Scientist: The target is a UPF0149 family protein from Spirabiliibacterium, and the binder a 66-residue miniprotein.

Target: MLTDKEYLSLEQELSKNNIEVSPAELHGFLSGLVCGDFKEQFEPLVAQMYSNGSGNGMPKFVMQQVLRMLAHIREEIANKPFEEFQLWLKPGDAYVRARSTFAWSATFLLGIGFAQRDLAMHGEPIQNALQDLAQIAGTEVYPEADPEEEVEMIMTNVENYLRELVAFFYDCYHSDDTTQKVVH

Starting design: MRPADHPEVAELLQEVMEMIDEVMEEDDESDDDELIKAMGKIAYEFLVSLKEFKEERRRAAEEARR

How does it sit?

Colleague: Every structure and outcome here is a computational prediction, with no assay behind it. The binder's opening loop rests near target Thr139 and Val141. Helix 1 runs along target Leu109, Gly113 and Phe114, while helix 2 stretches from target Pro44 past Met49 to Glu144.

Scientist: Does the mutant with P3N and M17W improve binding?

Colleague: Yes, a predicted improvement, making it the current lead. In helix 1, Met17 touches only target Gly113, whereas tryptophan's broad ring also reaches Leu109 and Leu119. In the loop, Asn3 sits closer against target Thr139 than proline does. Either swap could contribute.

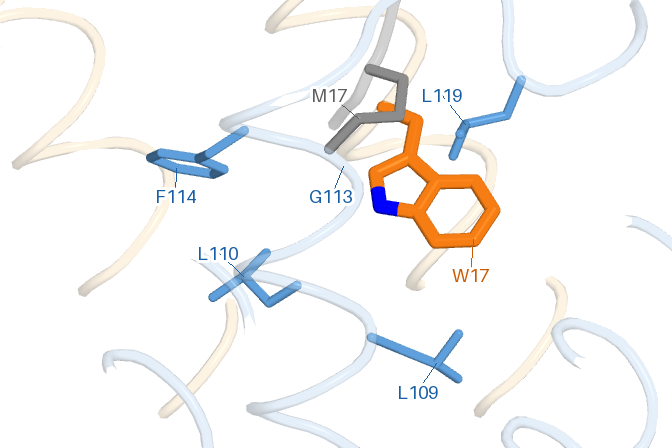
M17W near target Leu109, Gly113 and Leu119, with the old side chain gray, the new orange and target residues blue. Here and below, any dashes link polar atoms that lie close in one sampled model; the text goes by what most predictions agree on, which may be fewer bonds.

Scientist: Is R2K with I36Y an upgrade over the current lead?

Colleague: No, a sideways move in the model, so neither stays. In helix 2, Tyr36 keeps isoleucine's contacts with target Glu40 and Pro44, adding Leu45 and a hydrogen bond to Gln41's backbone. Lys2 loses arginine's salt bridge to target Asp146, perhaps offsetting that.

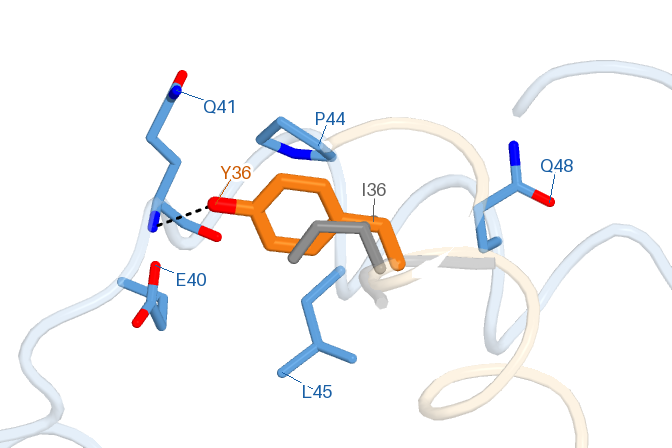
I36Y beside target Glu40, Gln41, Pro44 and Leu45.

Scientist: Does G40R with K54E enhance binding?

Colleague: No, predicted binding falls sharply, with no reliable pose. On helix 2, Gly40 hydrogen-bonds through its backbone to target Asn52, and Lys54 bonds to the backbones of target Ala137 and Thr139. Arginine may crowd the first site, or glutamate repel target Glu140 near the second.

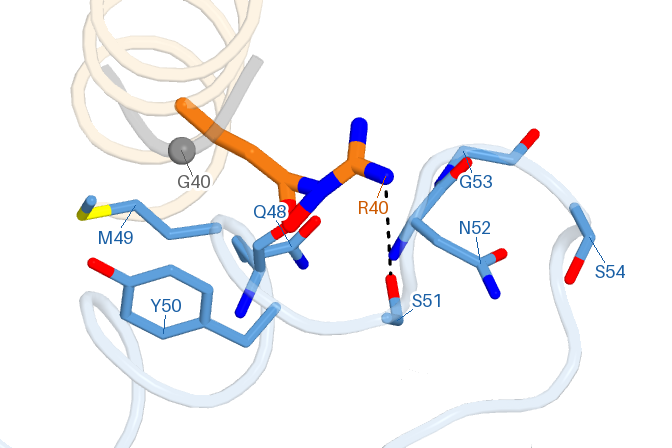
G40R beside target Gln48, Met49 and Asn52.

Scientist: Should M1L, R2K and I36Y together bind worse than the current lead?

Colleague: No, they're predicted to bind better, and all three carry forward. Only M1L separates this from the earlier R2K and I36Y mutant, yet its contacts don't explain the gain. Leu1 gives up methionine's nonpolar seat around target Phe102 and Ile154, and Lys2 also lacks a steady partner. Tyr36 repeats its contacts, while binder Trp17 gains target Leu130 and a hydrogen bond to Leu109's backbone.

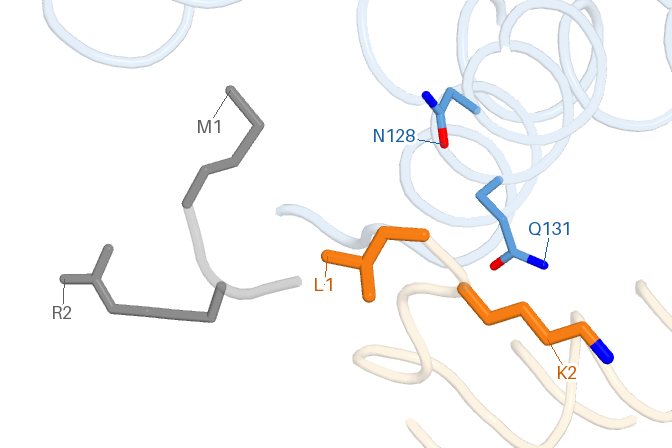
M1L and R2K with target Asn128 and Gln131, the old binder overlaid on the new pose.

Scientist: Is L35Y with A43I an improvement?

Colleague: No, a large predicted regression, without a trustworthy pose. On helix 2, Leu35 only grazes target Glu40, but Ala43 nestles against target Met49 and Phe114. Branched isoleucine may not fit there, though the tyrosine could share the blame.

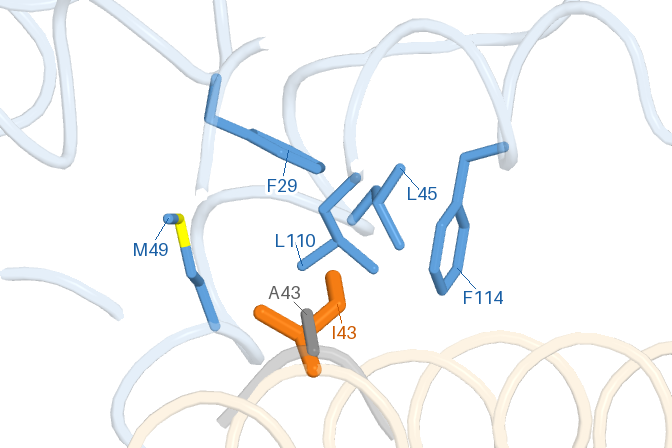
A43I near target Met49 and Phe114.

Scientist: Is L50Y an upgrade?

Colleague: Yes, a predicted upgrade, and it joins the current lead. Leu50, on helix 2, only brushes target Ala106. Tyrosine lies against target Ala103, Ala106 and Ala137 and hydrogen-bonds to the backbones of Phe102 and Ala137. Those small alanines probably leave room for a ring whose hydroxyl can reach the main chain.

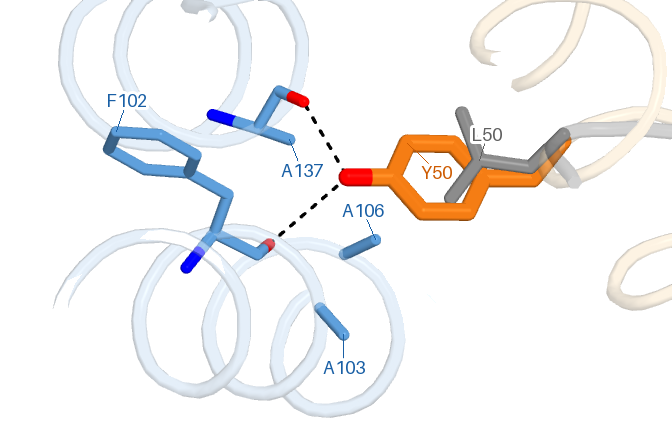
L50Y among target Phe102, Ala103, Ala106 and Ala137.

Scientist: Does G40P with Y50D enhance binding?

Colleague: No, it greatly reduces predicted binding, and the pose becomes uncertain. Aspartate would replace that ring with a charge among the target's alanines. Proline could distort helix 2 where glycine skims target Gln48 and Met49. Either might suffice.

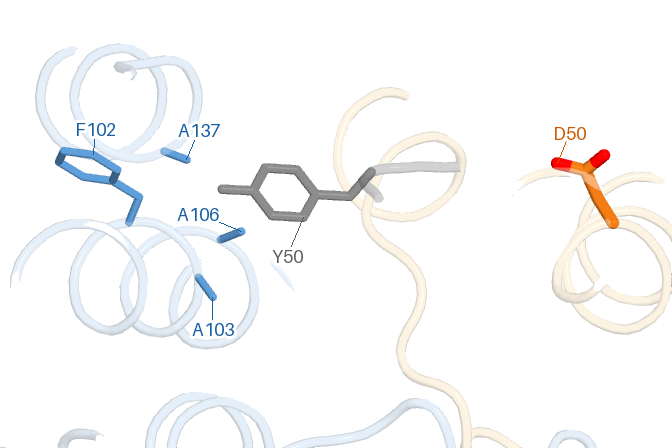
Y50D near target Ala103, Ala106 and Ala137, overlaid on the earlier pose.

Scientist: Should L1Y, Y36T and K37N bind worse?

Colleague: Yes, far worse in the prediction. In the current lead, Leu1 rests against target Phe102, Thr139, Val141 and Ile154; tyrosine keeps only Ile154. Thr36 loses target Glu40 and Gln41, and binder Trp17 slips off target Leu109 and Leu130. Asn37 adds a hydrogen bond to target Gln48, which lysine merely touches, but that apparently can't compensate.

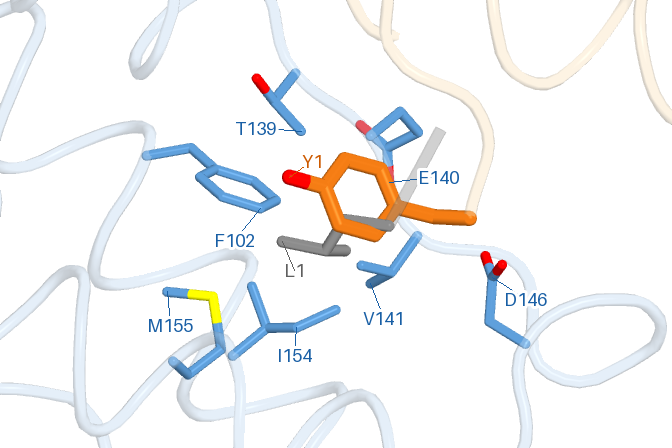
L1Y near target Phe102, Val141 and Ile154.

Scientist: Does D5F with A43Y improve things?

Colleague: No, a large computed regression. Phe5, in helix 1, leans on target Gln135, which aspartate hardly reaches. Tyr43 keeps target Met49, trades Phe114 for Phe29 and Leu110, and hydrogen-bonds to the target's own Tyr50. These added contacts don't explain the drop, though bulk at 43 may unsettle the helix's fit.

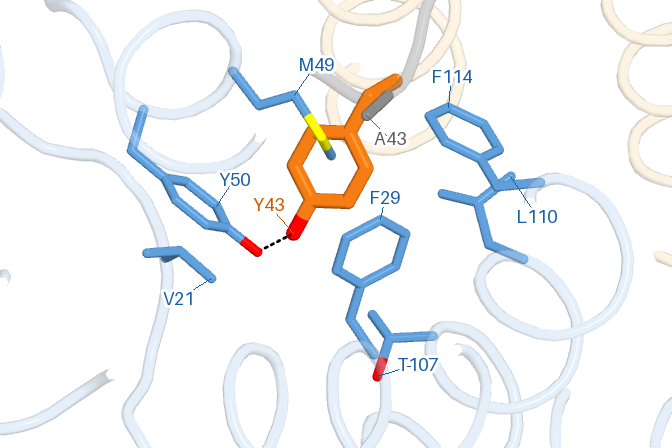
A43Y among target Phe29, Met49, Tyr50 and Leu110.

Scientist: Is Y36R an upgrade?

Colleague: No, a predicted downgrade. Arginine keeps only target Pro44, losing tyrosine's contacts with Glu40, Gln41 and Leu45, and binder Trp17 again leaves target Leu109 and Leu130. This patch seems to prefer a sizeable uncharged side chain, despite the nearby glutamate.

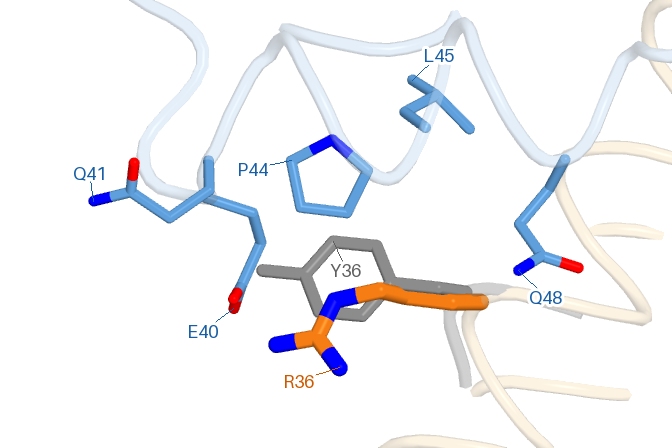
Y36R beside target Glu40, Pro44 and Leu45.

Scientist: Does D5Q with A43E enhance binding?

Colleague: No, modelled binding drops steeply, leaving no dependable pose. Asp5 has little contact to lose, whereas Glu43 would bring a charge to greasy target Met49 and Phe114. Every enlargement at 43 so far fares badly, though always alongside another swap.

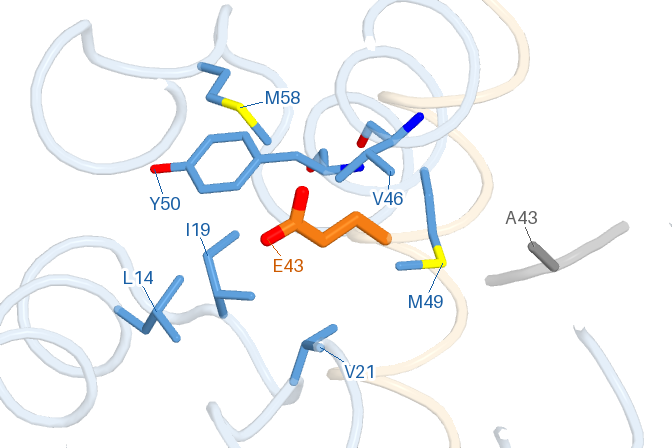
A43E near target Val21, Met49 and Tyr50, overlaid on the earlier pose.

Scientist: Should D5Y bind worse?

Colleague: No, it's predicted to bind about the same, and isn't kept. Tyrosine settles against target Gln135, while binder Lys37, Met39 and Tyr44 shed contacts. Since position 5 tolerates a ring, A43Y looks the likelier cause of the earlier loss with D5F.

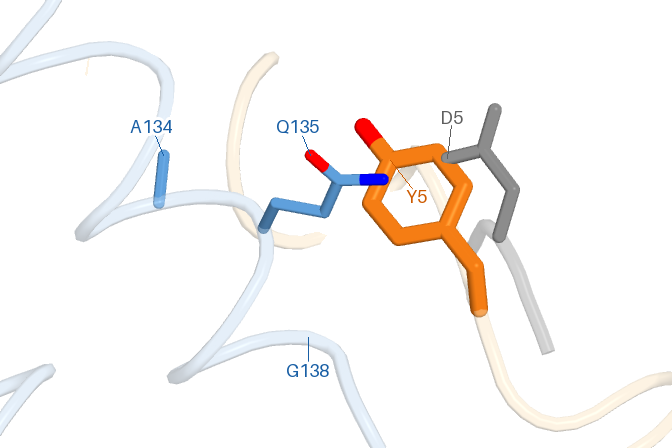
D5Y near target Gln135, the old binder overlaid on the new pose.

Scientist: Is H6G with F46Y an improvement?

Colleague: Yes, a predicted improvement, and both carry forward. On helix 2, Tyr46 keeps phenylalanine's contacts with target Ala106 and Leu110 and adds a hydrogen bond to Ala106's backbone. On helix 1, His6 has no steady partner, while glycine skims target Ala134, Gln135 and Gly138. The binder's loop also gains backbone bonds to target Glu140 and Asp146. The credit can't be divided.

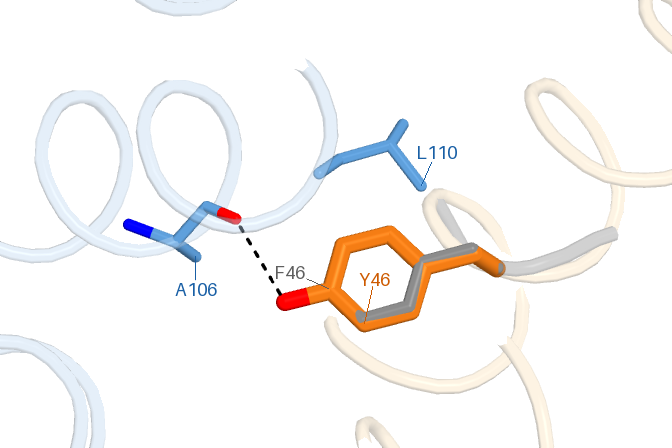
F46Y beside target Ala106 and Leu110.

Scientist: Is A10W with D27K an upgrade?

Colleague: Yes, a modelled upgrade that becomes the current lead. Both sit on helix 1. Ala10 scarcely reaches target Ala134, whereas tryptophan spreads over Leu130, Gln131 and Ala134. Lys27 forms a salt bridge with target Glu40, where aspartate has no lasting contact. Added coverage and opposite charges could both help.

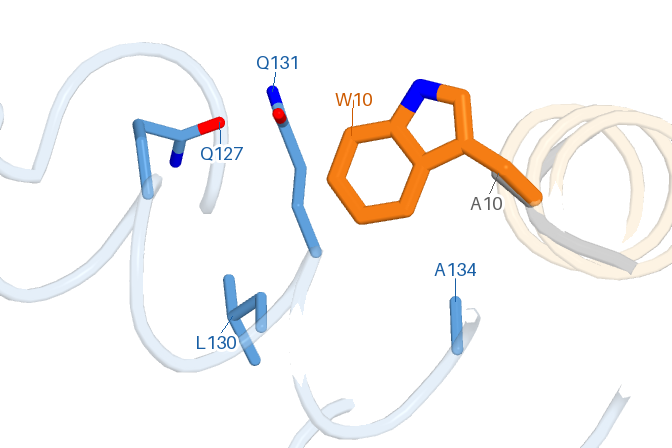
A10W near target Leu130, Gln131 and Ala134.

Scientist: Does L13A with D21A enhance binding?

Colleague: No, it reduces predicted binding. On helix 1, Ala13 still meets target Leu109, with less surface than leucine. Ala21 escapes the like charge of target Asp118, but forfeits aspartate's hydrogen bond to that residue's backbone and its salt bridge to Arg117. Binder Trp17 also loses its bond to target Leu109.

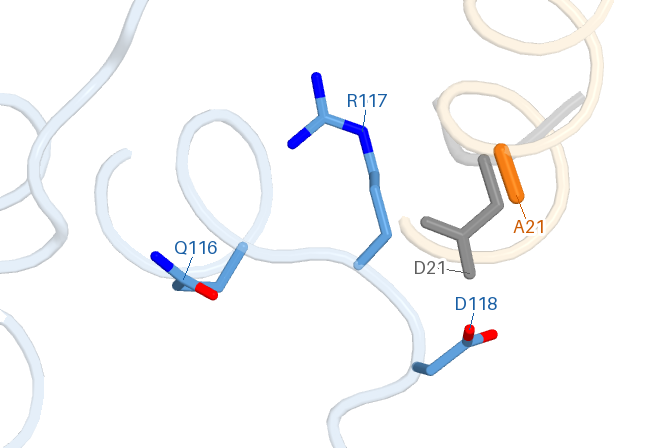
D21A beside target Arg117 and Asp118.

Scientist: Should M39L with G40A bind worse?

Colleague: No, about the same by prediction, so the current lead stands. On helix 2, Leu39 keeps target Phe114 and adds Leu45. Ala40 presses on target Gln48 and Met49, which glycine only skims, but binder Ala43 loses Met49. A methyl group seems to fit without net benefit.

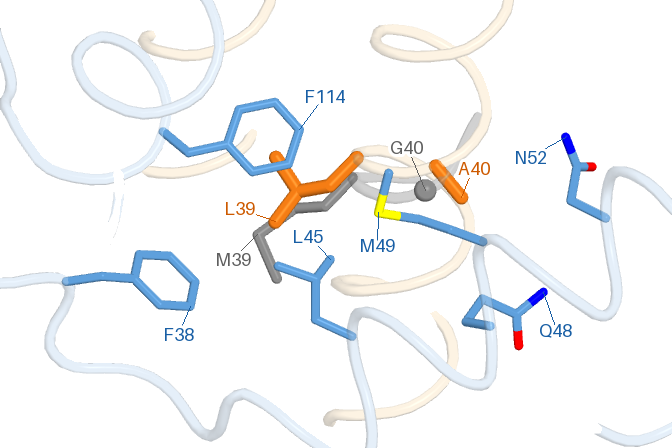
M39L and G40A near target Leu45, Gln48, Met49 and Phe114.

Scientist: Does L47I with K54V improve binding?

Colleague: No, predicted binding is neither better nor worse, and neither is kept. On helix 2, Ile47 retains target Val21 and exchanges Glu25 for Thr107 and Leu110. Val54 loses lysine's backbone hydrogen bonds and its salt bridge to target Glu140. Those may be dispensable, or offset by the new packing.

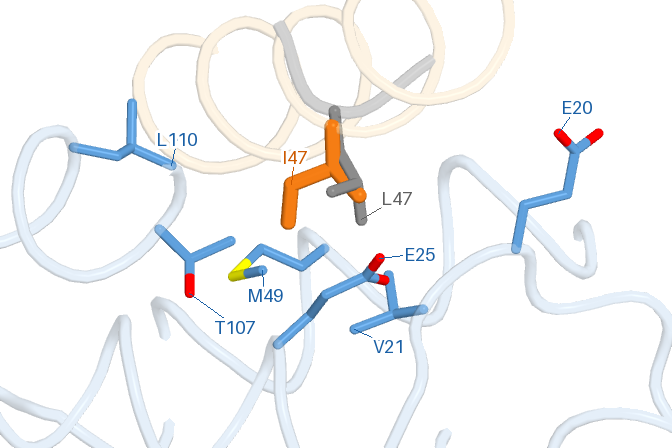
L47I near target Val21, Glu25, Thr107 and Leu110.

Scientist: Which design is best overall?

Colleague: The one carrying M1L, R2K, P3N, H6G, A10W, M17W, D27K, I36Y, F46Y and L50Y. It's predicted to bind far better than the start, with a confidently modelled interface.

Final design: LKNADGPEVWELLQEVWEMIDEVMEEKDESDDDELYKAMGKIAYEYLVSYKEFKEERRRAAEEARR

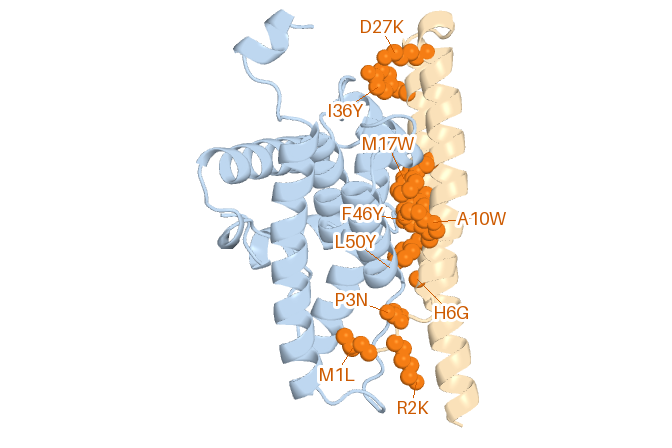
The final complex, with the target pale blue, the binder pale orange and changed side chains as orange spheres.

Scientist: So what does this target want from a binder?

Colleague: The predictions favor aromatic rings over its nonpolar patches: binder Trp10 and Trp17 around target Leu130 and Leu109, and binder Tyr46 and Tyr50 around target Ala106, with hydrogen bonds to the backbone. Of these, only Tyr50's gain is isolated. They also favor leucine at binder positions 1 and 13, a sizeable uncharged residue at 36, and charge pairs joining binder Asp21 to target Arg117 and binder Lys27 to target Glu40.

Where helix 2 passes target Met49, they favor staying small, with glycine or alanine at 40 and alanine at 43. They argue against arginine at 36 and, from combined swaps only, against bulk or charge at 40 and 43, proline at 40 and aspartate at 50.